# A nanobody on the strands of ribosomal protein L19

The site on 50S ribosomal protein L19, here from Bacteria candidate phyla, poses a mixed chemical problem. Its strands expose lysines, arginines and glutamates among hydrophobic side chains, so a binder must cover nonpolar surface without leaving buried charges unpartnered. The structures are all computed, and each change in binding is a model's judgment of the interface, with nothing measured.

Target sequence: MEEFTPGDKVKVSYKIKEEGKERTQPFEGILIAQKGAGISKTITVRKIGALGIGVERIFPLSSPNLEKIEVVKKGQARRAKLYHLRQGK

Starting nanobody: QVQLVESGGGLVQPGGSLRLSCAASGFLSSIDYMGWYRQAPGKQRELVARFIDESNTDYADSVKGRFTISGDNAKNTVYLQMNSLKPEDTAVYYCNAADYDFGLPVRRTNYWGQGTQVTVSS

A model of the two together, with the target as the first chain:
């Protein structure tokens, strides 16, 4: 997908049923992987949850409950360059 | 595989405050969000507050401005601070954690605490 790549911060919106009512549940985190092709394509997103623990979820891109994926922030070459400079002597 | 243990319920006068705690243990990396529900006798369980992450929280309209949900990552605990309590807030309060498997079909696993009684009366 040209709209998002691993390293981007994304917000995945999906429909759930709760107490007999539909609502949209967000999952906002860093896209860490894309796998599969066509109807089997998935993404893996990692966030820090309410307990301060990393939470990873795999989302099938063809799911009828997946409403949208938004790029909140593009992955940054600047962070990669800064990390490299800090490691260099 | 997730256990939730609530505490902090009790009897309080109208206008008073209580702080509920929900300590979580087990396989916590499977949990998408945590929250608080309540159930008064003869009524359906209703959402009170939901903590999905730092940017995504929900409150029932009846508690907005009075209740605050928060997390403490050092203790694997979610809190519900309840201020300006009213008799209508009397209920058993349940901690909830939810895990979603986004396969086909989507599957949801809920974990519930045992409940803690909150009674608001003169």
């Amino acid at each position: 997908m040209e709209e998002f790549t691993p390293g981007d911060k994304v917000k995945v919106s999906y429909k759930i049923k709760e107490e007999g009512k539909e609502r949209t549940q967000p999952f906002e985190g860093i896209l860490i992987a894309q796998k599969g092709a066509g109807i089997s394509k998935t993404i893996t997103v990692r966030k820090i949850g309410a307990l301060g623990i990393g939470v990873e979820r795999i989302f099938p891109l063809s799911s009828p409950n997946l409403e949208k994926i938004e790029v909140v922030k593009k992955g940054q070459a600047r962070r990669a360059k800064l990390y490299h400079l800090r490691q260099g002597k | 595989q997730v256990q939730l243990v609530e505490s902090g319920g009790g009897l309080v006068q109208p206008g008073g405050s209580l702080r509920l705690s929900c300590a979580a243990s087990g396989f916590l990396s499977s949990i998408d969000y945590m929250g608080w529900y309540r159930q008064a006798p003869g009524k359906q369980r209703e959402l009170v507050a939901r903590f999905i992450d730092e940017s995504n929280t929900d409150y029932a309209d009846s508690v907005k401005g009075r209740f605050t949900i928060s997390g403490d990552n050092a203790k694997n605990t979610v809190y519900l601070q309840m201020n300006s309590l009213k008799p209508e807030d009397t209920a058993v309060y349940y901690c909830n954690a939810a895990d979603y498997d986004f396969g086909l079909p989507v599957r949801r696993t809920n974990y519930w605490g045992q409940g803690t009684q909150v009674t608001v009366s003169s």

Numbering runs sequentially along each chain and follows no antibody scheme. Each variant is made from the current lead, initially the starting nanobody, and compared with it.

## CDR3 and the rim of CDR2

Leu104Phe enlarges a CDR3 residue that rests against the target's Ser63. Predicted affinity is essentially unchanged, and the starting design stays. The phenylalanine finds no stable partner, which suggests that the leucine's contact is worth little.

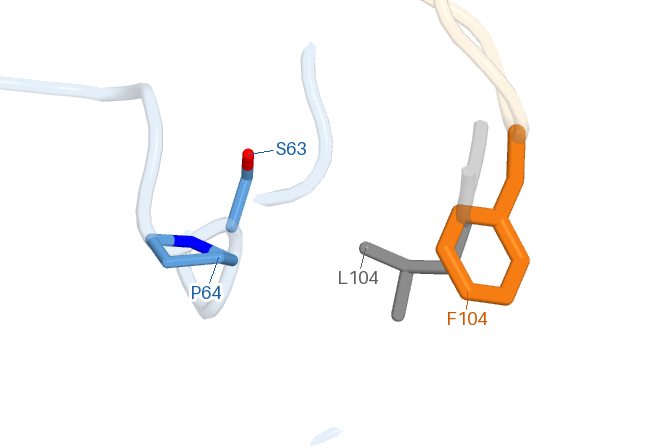
Leu104Phe near target Ser63 and Pro64, with the old side chain gray, the new one orange and target residues blue. In every panel, a dashed line is a polar contact in that particular model; only those that persist from model to model count as bonds in the text.

Phe51Trp/Asp53Arg/Tyr100Ile/Phe102Gly alters CDR2 and CDR3 together. Phe51 lies on target Ala50, and Asp53 grazes target Glu28, Lys47 and Ile48. Tyr100 covers target Ile16 and hydrogen-bonds through its backbone to target Arg57, while Phe102 sits on target Tyr14 and Phe59. Here the changes lower predicted binding and are dropped. The model cannot place this variant reliably. Losing the Phe102 ring is a plausible cost, but the four effects cannot be separated.

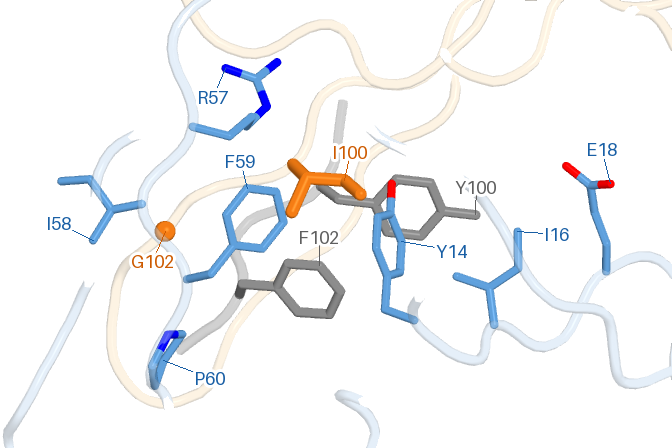
Phe102Gly and Tyr100Ile, laid onto the earlier design's pose, with target Tyr14, Ile16, Arg57 and Phe59.

Ser55Asn changes a CDR2 residue that only brushes the target's Glu28. With it in place, the binder is predicted to outbind the current lead, and Asn55 is carried forward. The amide lightly touches target Lys9 as well as Glu28. A neutral polar group may suit this pair of opposite charges, though such faint contacts hardly explain the gain.

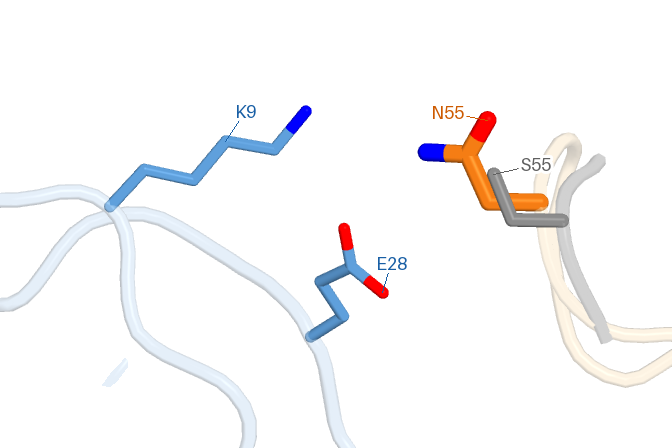
Ser55Asn beside target Lys9 and Glu28.

## The strand face and its charged edges

Ile52Asn puts an amide where CDR2 packs against the target's Pro26 and makes a backbone hydrogen bond to its Lys47. This form is predicted to perform far worse than the current lead and is set aside. No trustworthy pose emerges. Perhaps, among these particular neighbors, the amide gives up nonpolar packing without finding a polar partner.

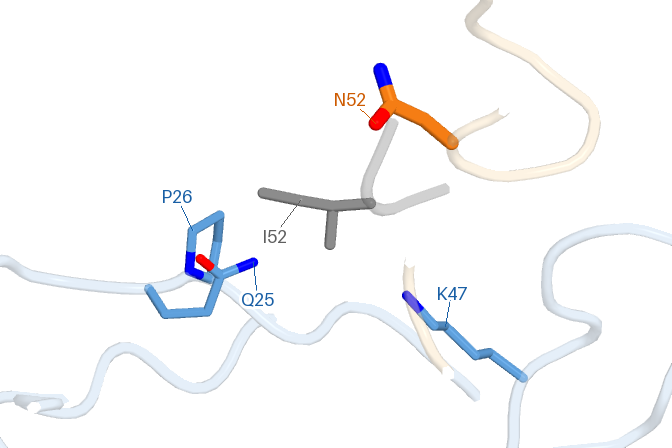
Ile52Asn with target Gln25, Pro26 and Lys47.

Arg108Gln neutralizes a CDR3 residue that lies against the target's Glu18 and forms a salt bridge with it. Computed affinity holds about level, so the lead stands. The glutamine just reaches target Lys17. The bridge seems dispensable, as exposed ion pairs often are when water competes for both partners.

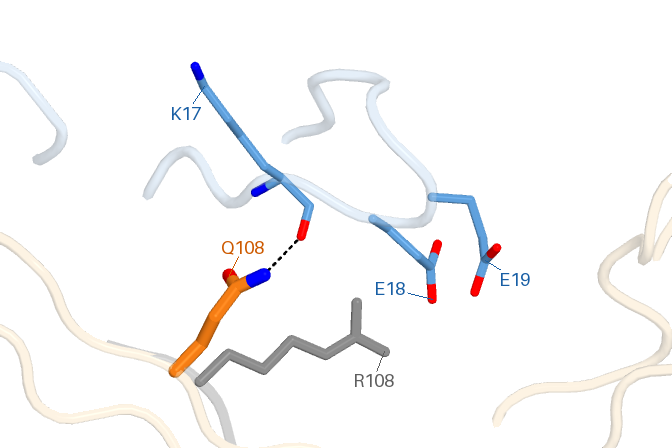
Arg108Gln near target Lys17, Glu18 and Glu19.

Ile31Thr/Ile52Val/Phe102Tyr/Arg108Asp spans all three CDRs. Ile31 skims target Leu51, Val55 and Arg57, while Ile52 and Arg108 hold the contacts just described. Phe102 lies against target Tyr14, Arg57 and Phe59, with a backbone hydrogen bond to Tyr14. The set sharply lowers predicted binding and is discarded. Its pose is uncertain. Asp108 could repel target Glu18, and the Tyr102 hydroxyl could crowd its niche, but neither is tested alone.

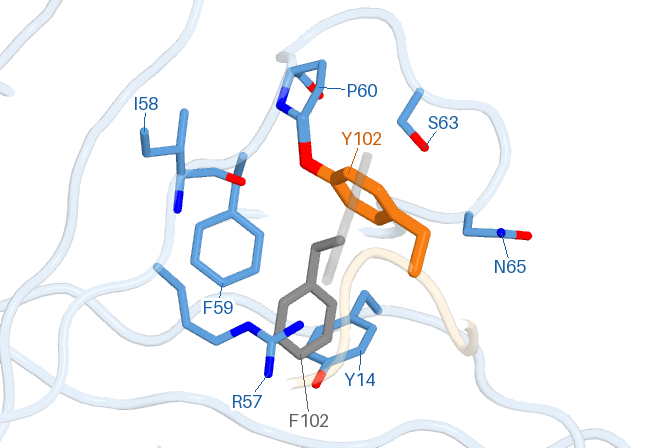
Phe102Tyr among target Tyr14, Arg57, Phe59 and Pro60.

Tyr33Glu/Asn55Asp/Asn56Asp/Arg108Glu introduces four carboxylates. In CDR1, Tyr33 hydrogen-bonds to target Glu18 and Arg23 and leans on target Gln25. Asn56 rests on target Pro26 and hydrogen-bonds to target Glu28, which Asn55 grazes, and Arg108 pairs with target Glu18. The resulting binder is expected to fall far short of the current lead and is not kept. The model finds no convincing placement. Repulsion is a reasonable guess, since each new acid replaces a neighbor of a target glutamate.

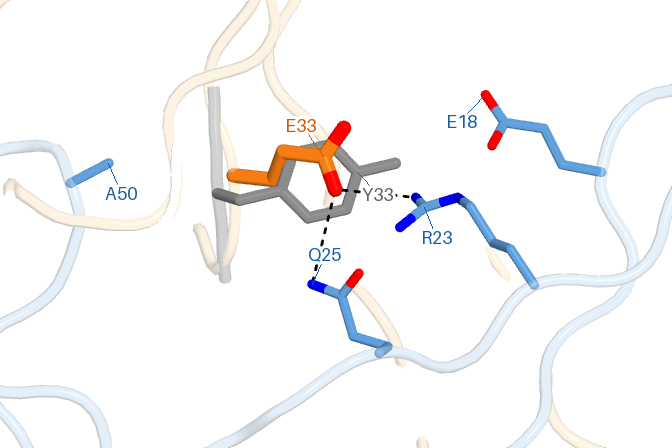
Tyr33Glu with target Glu18, Arg23 and Gln25.

## The periphery of the interface

Leu104Ile rearranges the side chain lying on the target's Ser63. This form is predicted to perform on a par with the current lead, which remains. Isoleucine keeps that contact and adds target Pro60, to no evident benefit. The position seems to tolerate various hydrophobic shapes.

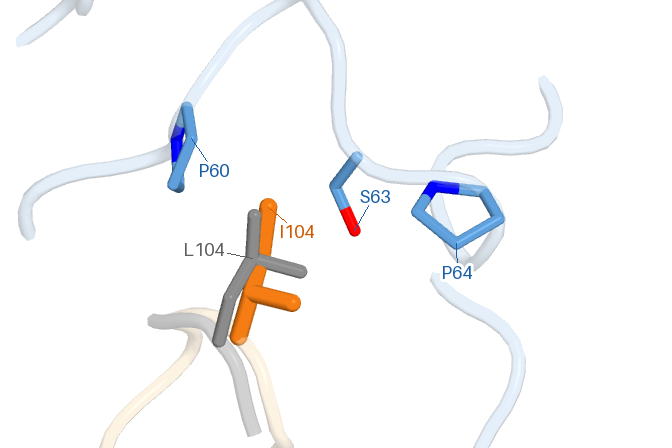
Leu104Ile beside target Pro60, Ser63 and Pro64.

Asn55Arg places a positive charge where the amide lightly meets the target's Lys9 and Glu28. Predicted affinity is reduced, so Asn55 stays. The arginine forms a salt bridge with Glu28 but also approaches Lys9, and that repulsion may outweigh the new pairing.

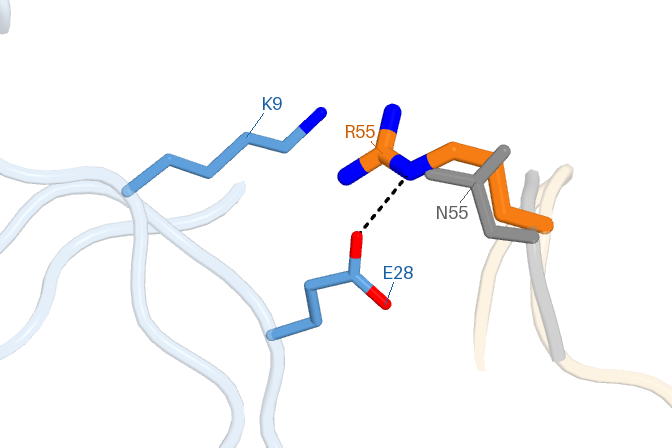
Asn55Arg with target Lys9 and Glu28.

## Where the three loops meet the strands

Ile31Leu/Tyr33Gln/Tyr100Trp/Gly103Phe mostly adds bulk to CDR3. Ile31 skims the patch around target Leu51, Tyr33 contacts target Glu18, Arg23 and Gln25, Tyr100 contacts target Ile16 and Arg57, and Gly103 just meets target Tyr14 and Pro60. Together the changes keep predicted binding steady, and none is retained. On the target, Gln33 bonds to Arg23 and Gln25, and Phe103 packs against Pro60. Trp100 still covers target Ile16 but loses the backbone bond to target Arg57. Elsewhere, binder Asp53 gains a salt bridge to target Lys47 while some peripheral packing disappears, so gains and losses may cancel.

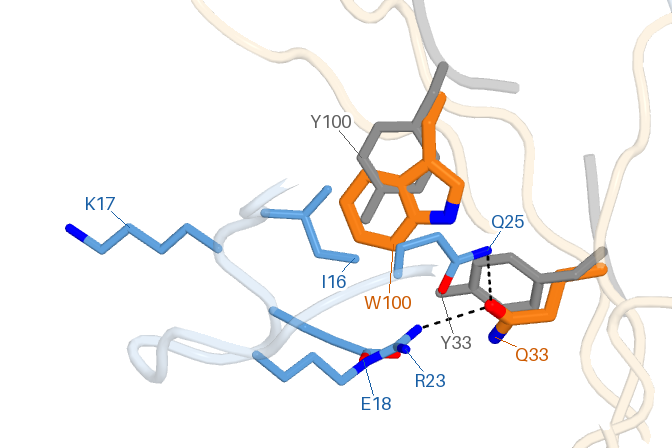
Tyr100Trp and Tyr33Gln near target Ile16, Glu18, Arg23 and Gln25.

Tyr33Gln/Phe51Tyr/Ile52Asn/Leu104Phe combines three changes already seen with a new one. Tyr33 again starts from target Glu18, Arg23 and Gln25, Phe51 from target Ala50, Ile52 from target Pro26 and Lys47, and Leu104 from target Ser63. With these in place, the binder is predicted to outbind the current lead, and all four go forward. Gln33 and Asn52 both hydrogen-bond to target Gln25, and Asn52 preserves the isoleucine's contacts. Tyr51 stays on target Ala50, and Phe104 settles on target Pro64.

Ile52Asn was very costly alone, so context evidently matters. Shrinking residue 33 may let the amide reach target Gln25, but no single change can be credited.

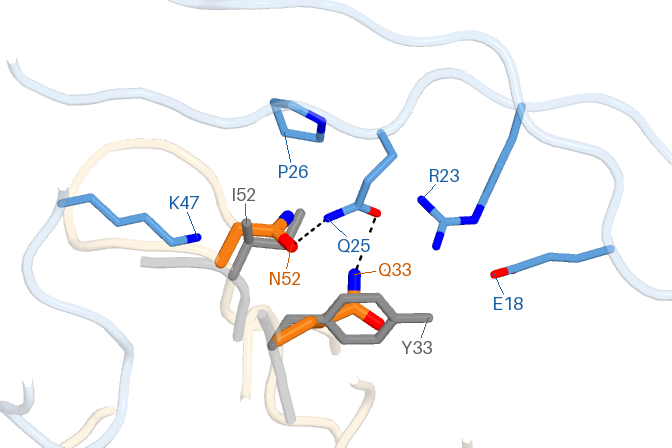
Ile52Asn and Tyr33Gln with target Gln25, Pro26 and Lys47.

## Charged residues in CDR1 and CDR2

Arg50Tyr replaces a CDR2 residue that packs against the target's Arg23 despite their like charges. This form is predicted to perform far worse than the current lead, and Arg50 stays. Tyrosine contacts target Arg23 and Pro26, while binder Asn55 loses a hydrogen bond to target Glu28 and binder Val78 leaves target Ala50. These shifts do not readily explain so large a drop. The arginine's charge may matter, since it pairs with target Glu18 in the starting design.

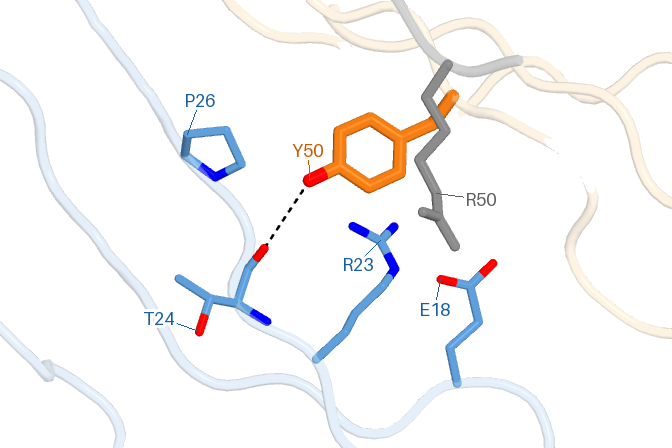
Arg50Tyr near target Glu18, Arg23 and Pro26.

Asp32Phe changes a CDR1 residue with a salt bridge to the target's Arg57 and a backbone hydrogen bond to its Lys47. Computed affinity falls steeply, and the change is dropped. There is no dependable pose to inspect, but a bulky, uncharged ring probably suits this basic spot poorly.

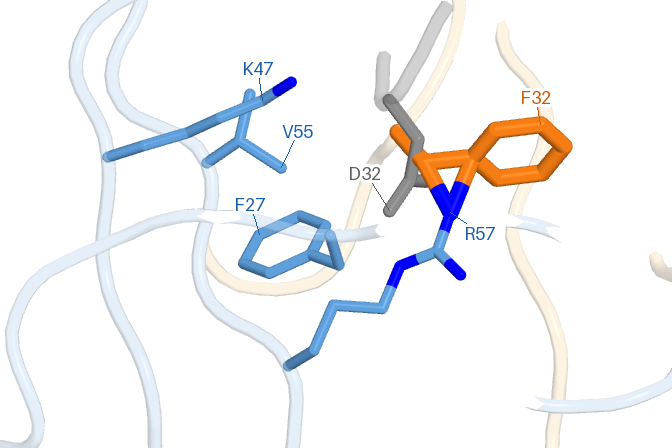
Asp32Phe among target Phe27, Lys47, Val55 and Arg57.

Asp53Arg reverses a CDR2 charge that sits close to the like-charged target Glu28. Here the change greatly lowers predicted binding, so Asp53 remains. The binder's position becomes uncertain. Target Lys47 is also nearby and may repel the arginine, or the longer side chain may not fit. Both variants carrying Arg53 fare poorly.

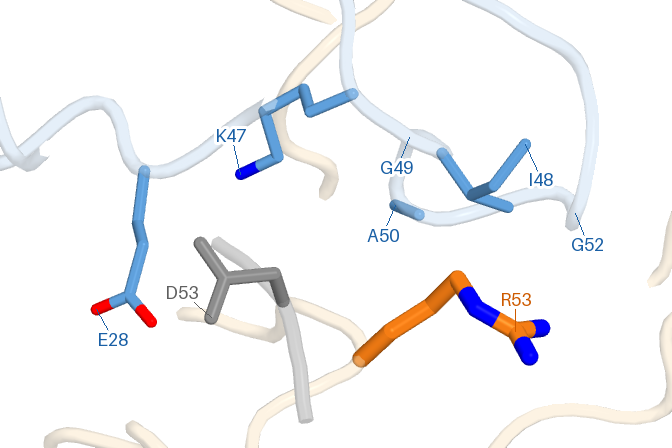
Asp53Arg near target Glu28, Lys47 and Ile48.

## CDR3 beside the target's Arg57

Tyr100Thr removes a ring that now packs on target Ile16 and Gln25 and hydrogen-bonds to target Glu18 and Arg23, while the backbone holds target Arg57. With threonine in place, the binder is predicted to outbind the current lead by a wide margin, and it becomes the new lead. Thr100 keeps only the backbone bond. Binder Asp32 gains contacts with target Gln25 and Phe27, and binder Gln33 reaches target Arg23, although Asn52 loses its bond to target Gln25. In this background, removing the ring may let CDR1 seat more closely.

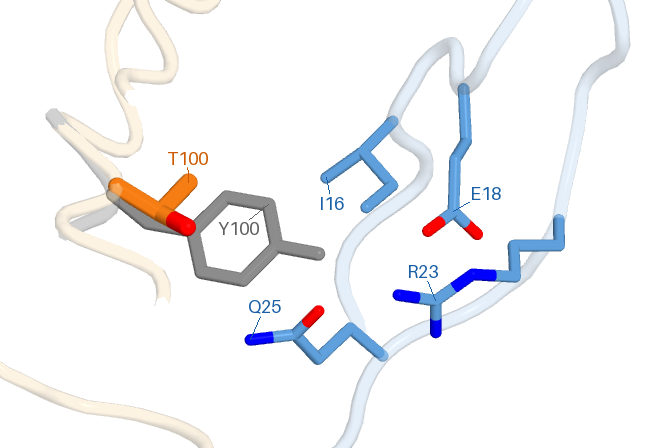
Tyr100Thr with target Ile16, Glu18, Arg23 and Gln25.

Asp99Gly deletes a CDR3 side chain that forms a salt bridge with the target's Arg57. This form is predicted to perform far worse than the current lead and is not adopted. Glycine makes no lasting contact, and binder Phe102 loses its backbone bond to target Tyr14 and its packing on target Ile16. New polar contacts in CDR2 do not compensate. Asp99 probably both holds Arg57 and steadies the loop, which glycine would loosen.

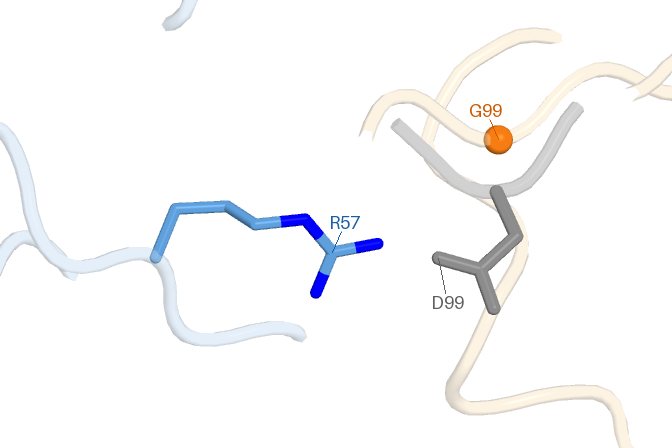
Asp99Gly beside target Arg57.

## What this surface asks of a binder

The best design carries Tyr33Gln/Phe51Tyr/Ile52Asn/Ser55Asn/Tyr100Thr/Leu104Phe. It is predicted to bind far better than the starting nanobody, with a confidently modelled interface.

Final sequence: QVQLVESGGGLVQPGGSLRLSCAASGFLSSIDQMGWYRQAPGKQRELVARYNDENNTDYADSVKGRFTISGDNAKNTVYLQMNSLKPEDTAVYYCNAADTDFGFPVRRTNYWGQGTQVTVSS

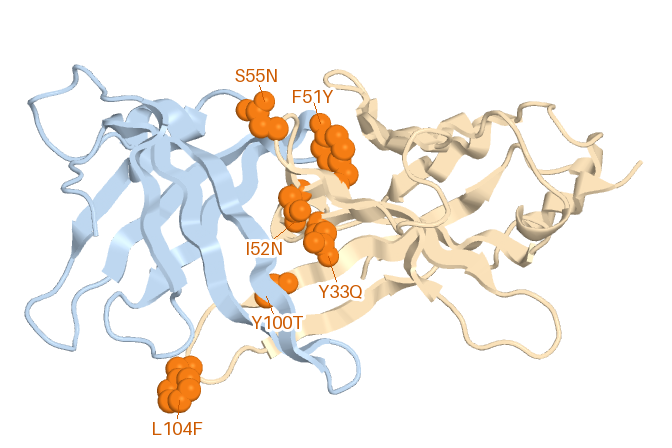
The final complex, with the target pale blue, the binder pale orange and side chains that differ from the start as orange spheres.

The predictions favor an acidic anchor around target Arg57, supplied by binder Asp32 and Asp99. They also favor keeping binder Arg50 near target Glu18 and Arg23, and Asp53 near target Lys47. Binder Phe102 lies across target Tyr14, Phe27 and Phe59, while Leu28, Met34 and Tyr51 cover the target's Ala50–Leu51 loop, though none of these is tested alone.

Modest, neutral polar side chains are favored around these anchors: threonine at binder position 100, asparagine at 55, and Gln33 with Asn52 as part of their combined set. Position 104 accepts several hydrophobic residues, and 108 tolerates glutamine. The predictions argue against replacing the anchoring aspartates, putting arginine at 53 or 55, introducing Asn52 on its own, and clustering acids opposite the target's Glu18 and Glu28.